The target is an acyl-CoA thioesterase from Erwiniaceae.

Target sequence: MKRYPWFKNKPCLDGSPCPYPLEFAVERVSRFEEVDSIHVVWHGHYASYFEDARVALGEHFGIGYSTLCRERTPAPVKQMFVDYHSPLAFAERCRIIARLHWCEAARMNMSYQIFSVPHHKMVARGYTVQMFTLPGGMYFVEQPAFYAAFCQRWKSGLLQTLSAGK

Starting minibinder sequence: SMAGLTSSERRIVLAILQIKDLEEQMKQRNENDREQGVPPEERRRRARARRRQFIRDAALVLAQYAILLAEDAIAEALS

Folding the sequences together gives this model.
Amino acid sequence: MKRYPWFKNKPCLDGSPCPYPLEFAVERVSRFEEVDSIHVVWHGHYASYFEDARVALGEHFGIGYSTLCRERTPAPVKQMFVDYHSPLAFAERCRIIARLHWCEAARMNMSYQIFSVPHHKMVARGYTVQMFTLPGGMYFVEQPAFYAAFCQRWKSGLLQTLSAGK
Amino acid sequence: SMAGLTSSERRIVLAILQIKDLEEQMKQRNENDREQGVPPEERRRRARARRRQFIRDAALVLAQYAILLAEDAIAEALS
């Protein structure tokens, strides 16, 4: 039996309910170079669709690529999974939802859904795991200070606003 | 519970959490292969490779933990 994602609903170490996932969505239109000879997006491109949503989520919450660079704290993707449901045609608009799931370890566990806008159905779903790294390739044991502060604001409710009408 | 733990105790709990999550990642990859119908011989090959990678990744978590312990011990000795 497949669990999706395997990190969903893991309990908090202190036994309290974990915060709800943080969510951000973007829209994208498939491009000609992404489409194969039968006029659908080649499935290998969905990693870049997830990346668009991941980058946008990170920028929205202040934990994105620019922050990782400034803090000198790379967070390479260590695991990726993609589950394909239906094809996405050339020039078809899709909505990509990224969700950051609560985790007390020094990592970012994120899930994604891609929906066709005109057909209102799931195109693909997946997840990524990123682990914060130090020089020399070691993994952080404790969350980097900037990320620990972010998680404290998240758990205390100081981050969460409903999408601001966008 | 993390409440009342020293810095050292918190660190080992977090290191264990990282290692448990790495193990879960490995198990999920193996289960995905089974659900996708990957032939048994290839599943065994992949599982062996994933176990080796898990050991390497766990070692990288433990290496950082060991450095943090050494830093604390040196700082205490110099204080």
């Amino acid at each position: 039996m497949k669990r999706y994602p395997w990190f969903k609903n893991k309990p908090c170490l202190d036994g309290s309910p974990c915060p709800y996932p943080l969510e951000f969505a973007v829209e994208r239109v498939s491009r000609f170079e992404e489409v194969d000879s039968i006029h659908v997006v080649w499935h290998g491109h969905y990693a870049s669709y997830f990346e668009d949503a991941r980058v946008a989520l990170g920028e929205h919450f202040g934990i994105g690529y620019s922050t990782l660079c400034r803090e000198r704290t790379p967070a390479p993707v260590k695991q990726m999974f993609v589950d394909y449901h239906s094809p996405l045609a050339f020039a078809e608009r899709c909505r990509i939802i990224a969700r950051l799931h609560w985790c007390e370890a020094a990592r970012m566990n994120m899930s994604y859904q891609i929906f066709s806008v005109p057909h209102h159905k799931m195109v693909a779903r997946g997840y990524t795991v990123q682990m914060f790294t130090l020089p020399g390739g070691m993994y952080f044991v404790e969350q980097p200070a900037f990320y620990a502060a972010f998680c404290q604001r998240w758990k205390s409710g100081l981050l969460q606003t409903l999408s601001a009408g966008k | 519970s993390m409440a009342g733990l020293t810095s050292s105790e918190r660190r080992i709990v977090l290191a264990i959490l990282q290692i448990k999550d790495l193990e879960e990642q490995m198990k999920q990859r193996n289960e995905n292969d089974r659900e996708q119908g990957v032939p048994p011989e290839e599943r065994r090959r992949r599982a062996r490779a994933r176990r080796r990678q898990f050991i390497r990744d766990a070692a990288l978590v433990l290496a950082q933990y060991a450095i943090l312990l050494a830093e604390d011990a040196i700082a205490e000795a110099l204080s």

All structures and binding effects here are computed rather than measured, so experiments might show something different.

The first round applies L22R to the starting design, our initial reference. L22, on the binder's first helix, rests against the target's M131. Predicted binding is greatly reduced, and the variant cannot be placed on the target with confidence. A long, charged side chain is probably a poor substitute for leucine against a nonpolar methionine, and the edit is dropped.

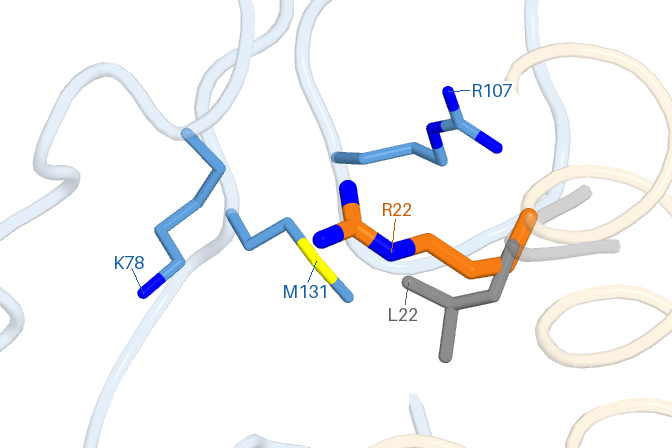
L22R near target K78, R107 and M131, with the old side chain in gray, the new one in orange and target residues in blue. Dashes in these pictures mark polar contacts in a single prediction; the text follows the consensus of the predictions, so the two can differ.

Next comes M2T, in the loop at the binder's N-terminus, where methionine touches target L13. The modelled interface deteriorates, so M2 stays. Threonine still reaches L13, which means the contacts alone do not explain the difference. A shorter, more polar side chain may simply cover the leucine less well.

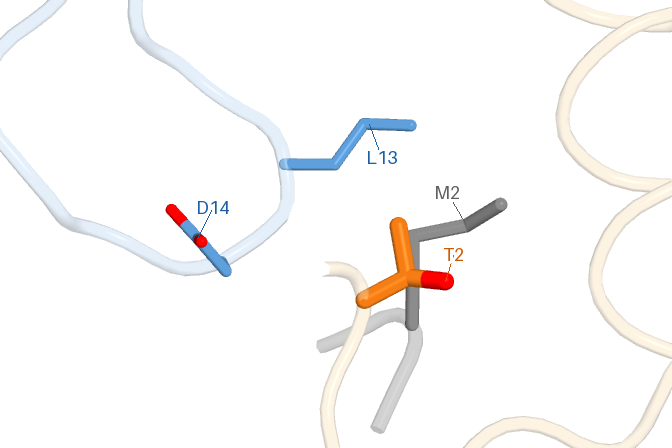
M2T beside target L13 and D14.

E35R reverses a charge on the first helix, at a glutamate that only grazes target M1 and K2. The predicted effect is strongly negative, and the edit is set aside. The arginine finds no stable partner. Elsewhere, binder Q18 loses its hydrogen bond to the backbone of target F140, and some packing contacts shift. Repulsion from the target's K2 and R3 is one possible cause, though the contacts do not establish it.

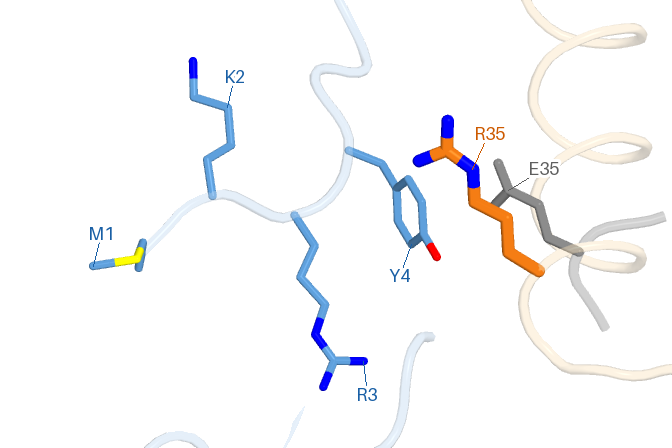
E35R with target M1, K2, R3 and Y4.

Q18N shortens a first-helix side chain by one carbon. The glutamine lies against target A105 and hydrogen-bonds to R107 and to the backbone of A106 and F140. This edit is predicted to weaken binding severely and is not kept. No reliable bound arrangement emerges. Since asparagine carries the same amide group, the likely problem is reach: hydrogen bonds need the right distance and angle, and the target's backbone has little freedom to meet a shorter side chain.

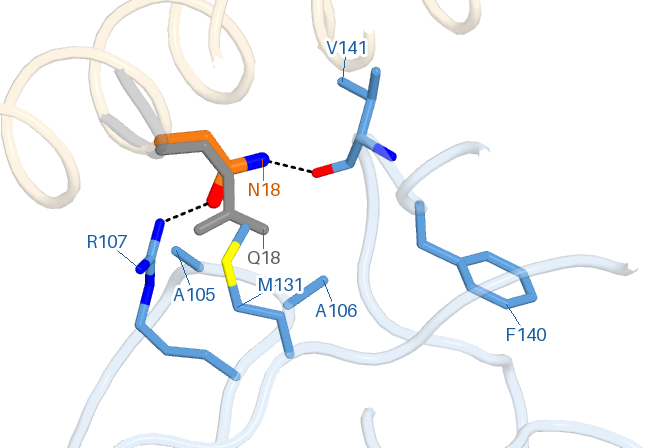
Q18N among target A105, A106, R107 and F140.

In round five, R11V replaces a first-helix arginine that lies along target E142 and forms a salt bridge with it. The modelled interface deteriorates sharply, leaving the binder's position uncertain and the reference unchanged. Valine offers a carboxylate neither charge nor hydrogen bonds, and its branching close to the backbone suits helices poorly. Either could contribute.

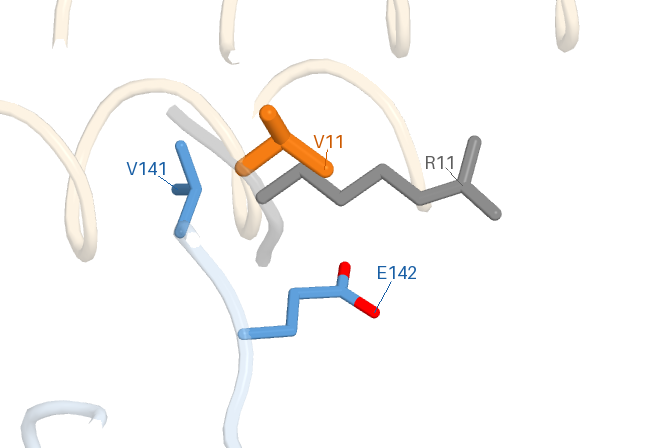
R11V next to target V141 and E142.

L17F puts an aromatic ring on the first helix, where leucine sits against target E104 and A105. Predicted binding is much reduced, so the leucine remains. There is no dependable structure from which to read new contacts. Both residues are hydrophobic, which suggests a problem of shape, with the larger, rigid ring perhaps unable to fit where leucine does.

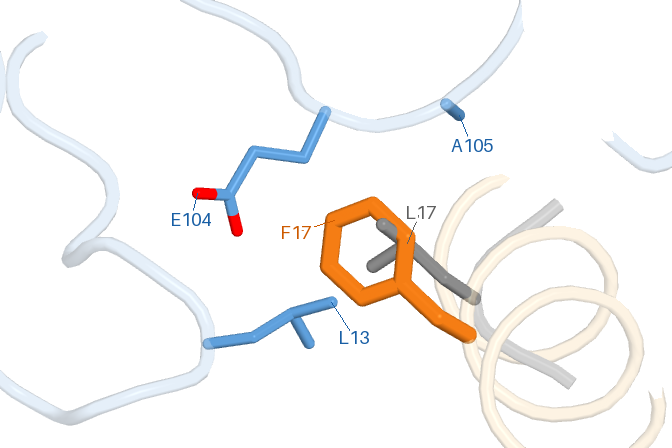
L17F with target L13, E104 and A105.

Q25F introduces the same ring two turns farther along. Binder Q25 touches target W6, Q79 and V129, with a hydrogen bond to R107 and a backbone hydrogen bond to Q79. The edit is predicted to impair binding and is discarded. Phenylalanine preserves the packing but gives up the hydrogen bonds, and binder R29 loses hold of target K78 and Q79. New contacts elsewhere, including a salt bridge from binder D21 to target R107, apparently do not make up for the lost polar interactions.

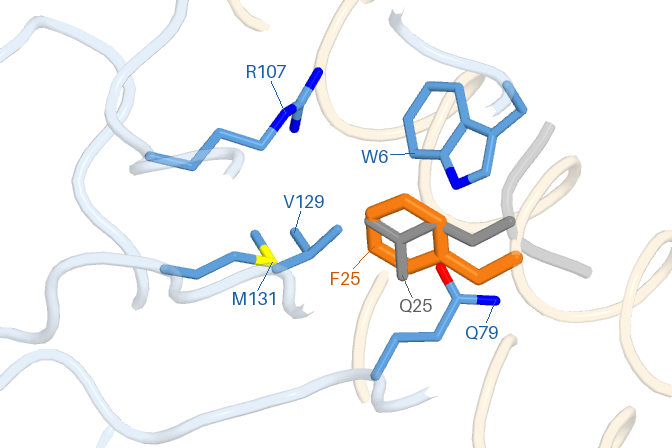
Q25F among target W6, Q79, R107 and V129.

Q25D swaps that same glutamine, with its packing and its hydrogen bonds to target Q79 and R107, for a short acidic residue. Predicted binding is greatly improved, and this variant becomes the reference. Aspartate trades the old contacts for a salt bridge with R107. Binder E24 also pairs with target K10, and binder Q28 and N32 engage target Y127, while binder L14 and A15 lose contact with target V141. The likely reason for the gain is that a carboxylate complements the positive charge of R107 better than a neutral amide does.

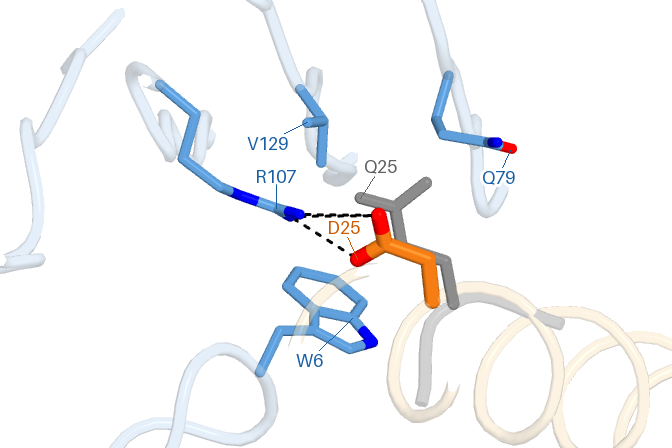
Q25D with target W6, Q79, R107 and V129.

Round nine repeats Q18N, now with D25 in place. In this reference, Q18 touches target M131 and hydrogen-bonds to the backbone of F140. The predicted effect is again strongly negative, so Q18 is retained. Asparagine bonds to the backbone of target V141 instead and no longer meets M131. Seeing the same result in both backgrounds supports the idea that glutamine's length matters.

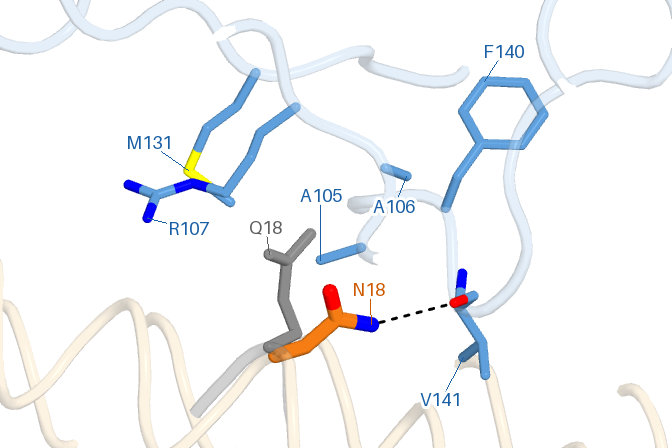
Q18N near target M131, F140 and V141.

Q64W takes us to the binder's second helix, where glutamine nestles against target L134 and V141. The edit is predicted to weaken binding greatly, and it is not adopted. The variant has no trustworthy placement on the target. Nonpolar neighbors might seem to invite tryptophan, but its bulky double ring probably needs more room than they leave.

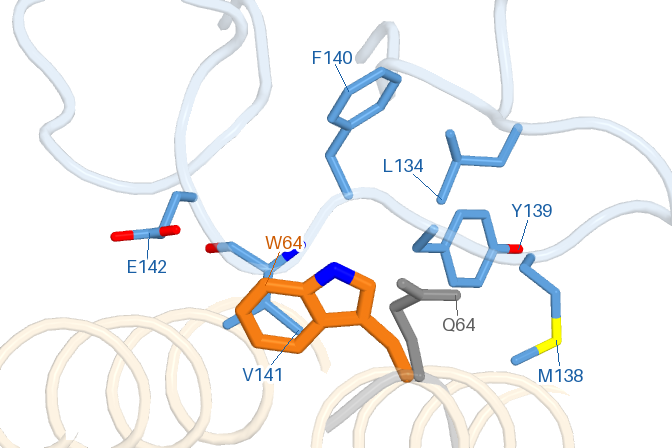
Q64W, laid onto the earlier design's pose, with target L134, M138, Y139 and V141.

N32E adds length and negative charge on the first helix, where asparagine contacts target F81 and hydrogen-bonds to Y127. The modelled interface deteriorates markedly, and the reference holds. Glutamate leaves those partners to touch and hydrogen-bond with target Y4. Binder L17 also loses target E104, and binder L22 loses target M131. Such distant changes suggest that the binder has shifted, perhaps because a small neutral amide suits the original aromatic site better than a carboxylate.

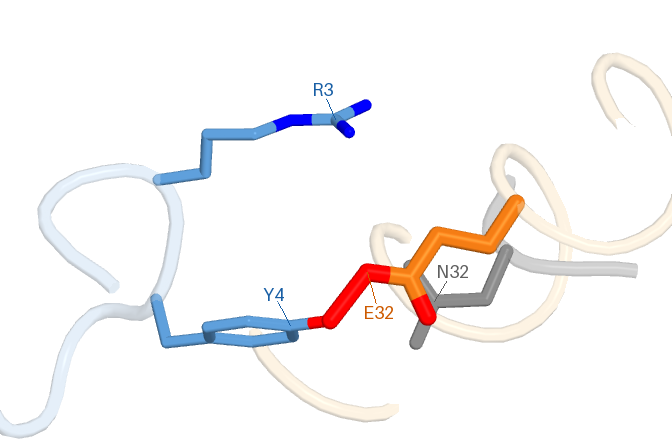
N32E with target R3 and Y4, the old binder laid onto the new pose.

M2V returns to the binder's N-terminal loop and the methionine that leans on target L13. Predicted binding is heavily reduced, and the edit is dropped. Valine merely brushes target D14, with the L13 contact gone. Taken with M2T, this suggests that methionine's long, flexible chain is useful here, since neither a polar nor a nonpolar short, branched residue replaces it.

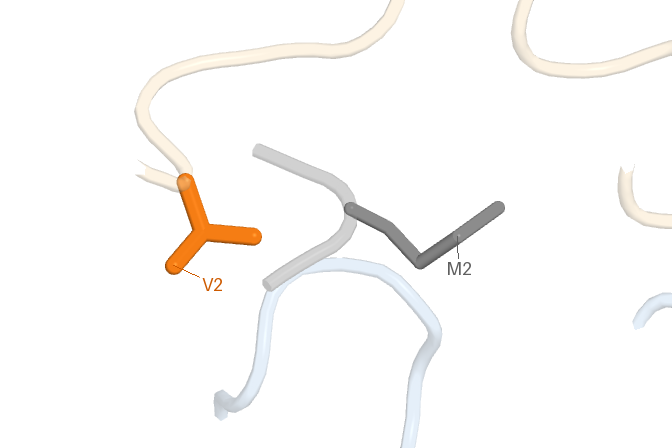
M2V, with the old binder laid onto the new pose and no target residue close enough to be drawn.

R29A trims a first-helix arginine, which lies against target Q79, down to a methyl group. The modelled interface improves, and the reference now carries both Q25D and R29A. Alanine itself hardly reaches target Q79 and Y127, and the new interactions lie elsewhere. Binder D25 gains a backbone hydrogen bond to target Q79, binder Q36 switches its hydrogen bond from target V82 to D83, and binder D57 forms a salt bridge with target K78. The bridge from binder E24 to target K10 is lost. Removing a bulky positive group near K78 may let the surrounding residues settle, and alanine's preference for helices could also help.

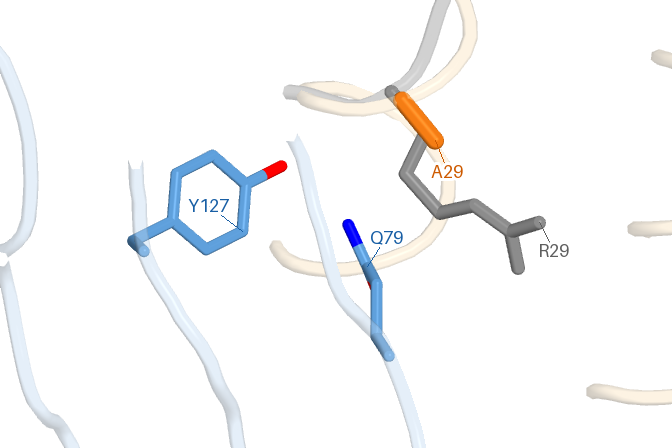
R29A beside target Q79 and Y127.

Q18K puts an amine in place of the amide that, in this reference, sits against target A105 and hydrogen-bonds to the backbone of A106 and F140. The edit is predicted to impair binding severely and is left behind. Lysine only skims the surrounding residues, and neighboring binder L17 comes away from target E104 and A105. Length alone is evidently not enough. Glutamine can both donate and accept hydrogen bonds, whereas lysine only donates and brings a positive charge close to target R107.

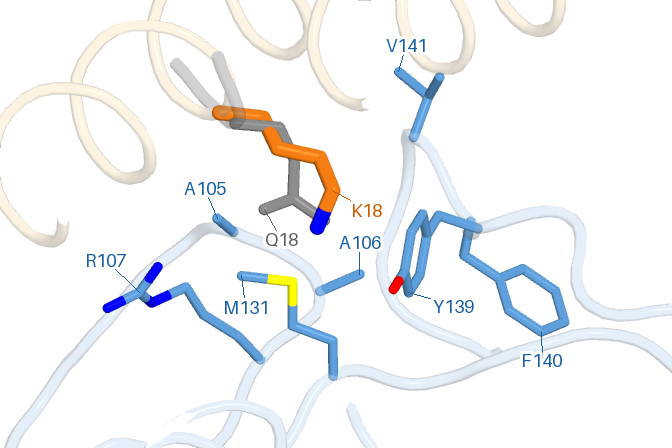
Q18K among target A105, A106, R107, M131 and F140.

With Q64L, a nonpolar residue of similar size replaces the second-helix glutamine, which now touches target L134, M138, Y139 and V141. The predicted effect is negative, so Q64 stays. Leucine keeps much of this packing, exchanging Y139 for F140, while binder Q18 loses contact with target A105. These small changes give no clear explanation, though glutamine's slender, unbranched shape may fit better than either leucine or tryptophan.

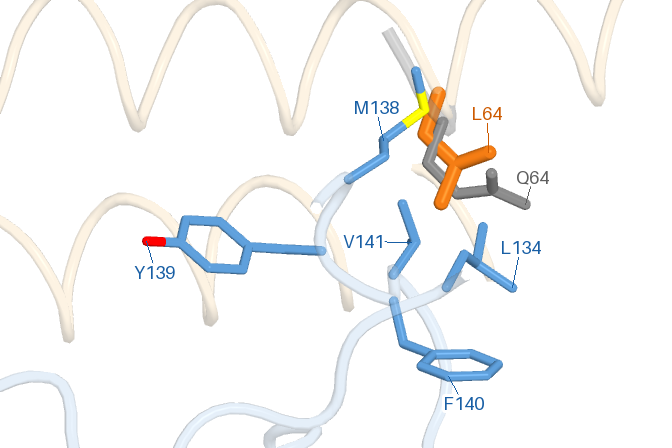
Q64L with target L134, M138, Y139, F140 and V141.

R11K keeps the positive charge at the first-helix position where arginine forms a salt bridge with target E142. Predicted binding is essentially unchanged, and the reference keeps its arginine. Lysine still rests against E142, but without the salt bridge. That bridge therefore seems dispensable, and its loss alone is unlikely to explain the earlier result with valine.

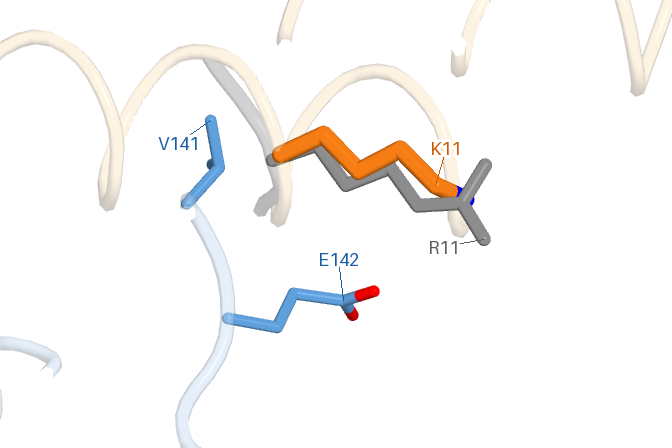
R11K next to target V141 and E142.

R11H replaces the same arginine, the partner of target E142, with a shorter and mostly neutral ring. The predicted effect is about neutral, and the reference is again retained. Histidine forms a hydrogen bond with E142. Arginine, lysine and histidine all have polar nitrogen groups compatible with a carboxylate, which may be what separates them from valine, although valine was tried in an earlier background.

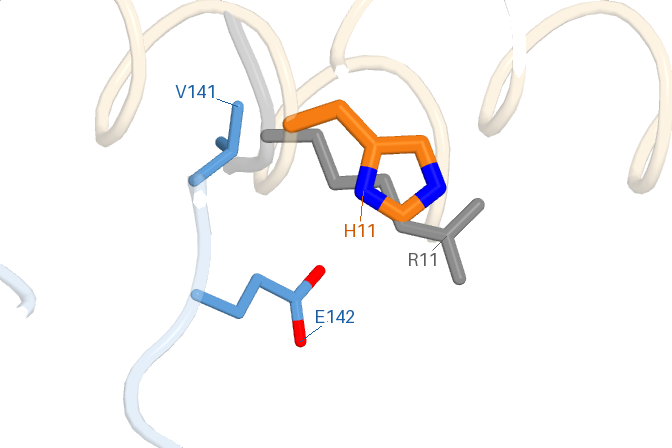
R11H beside target V141 and E142.

D25I puts a branched hydrocarbon in place of the first-helix aspartate, which has a salt bridge to target R107 and a backbone hydrogen bond to Q79. The modelled interface deteriorates substantially, so D25 is kept. Isoleucine touches target Q79 and V129 but makes neither polar interaction, and binder Q28 loses its packing against target Y127. As with phenylalanine, nonpolar contact here appears to be a poor exchange for engaging R107.

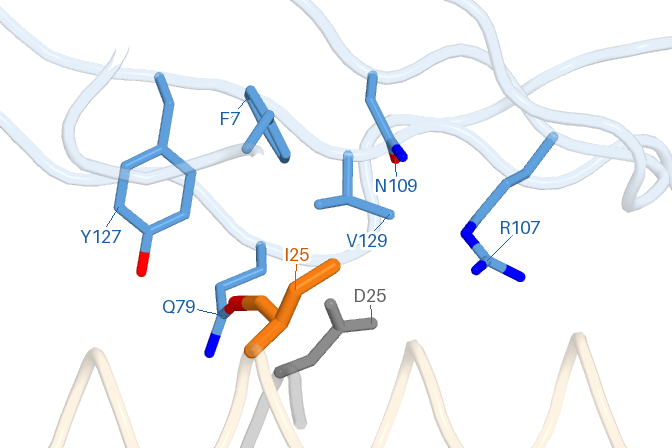
D25I among target Q79, R107, Y127 and V129.

The best design of the series carries Q25D and R29A, and its predicted binding is greatly improved over the start, with a confidently modelled interface.

Final sequence: SMAGLTSSERRIVLAILQIKDLEEDMKQANENDREQGVPPEERRRRARARRRQFIRDAALVLAQYAILLAEDAIAEALS

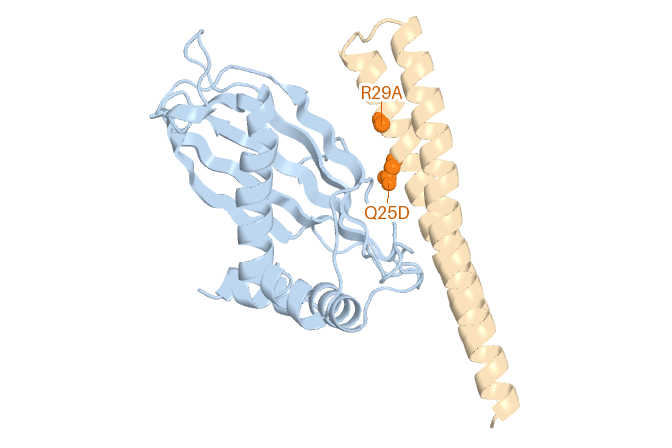
The whole final complex, with the target in pale blue, the binder in pale orange and the side chains changed by Q25D and R29A as orange spheres.

The predictions favor a binder whose first helix presents well-matched polar groups alongside moderately sized nonpolar ones. Position 25 does best with aspartate facing target R107, and position 18 with glutamine, whose amide reaches the backbone of target A106 and F140. Leucines at 17 and 22 suit target A105 and M131, respectively, and asparagine at 32 suits target F81 and Y127. Alanine is preferred to arginine at 29. Position 11 is more tolerant, accepting arginine, lysine or histidine opposite target E142, while the N-terminal loop does best with methionine at 2 against target L13.

On the second helix, the predictions favor glutamine at 64, beside target L134 and V141. Binder D57 pairs with target K78, and binder L60, V61, A63, I67 and L68 cover the target loop bearing M138, Y139 and V141, although no edit tests these residues individually.

The changes to avoid, by these predictions, are large rings at 17 and 64, leucine at 64, hydrophobic residues at 25, and a shorter amide at 18. Also disfavored are positive charge at 18, 22 or 35, glutamate at 32, and short, branched side chains at 2 and 11.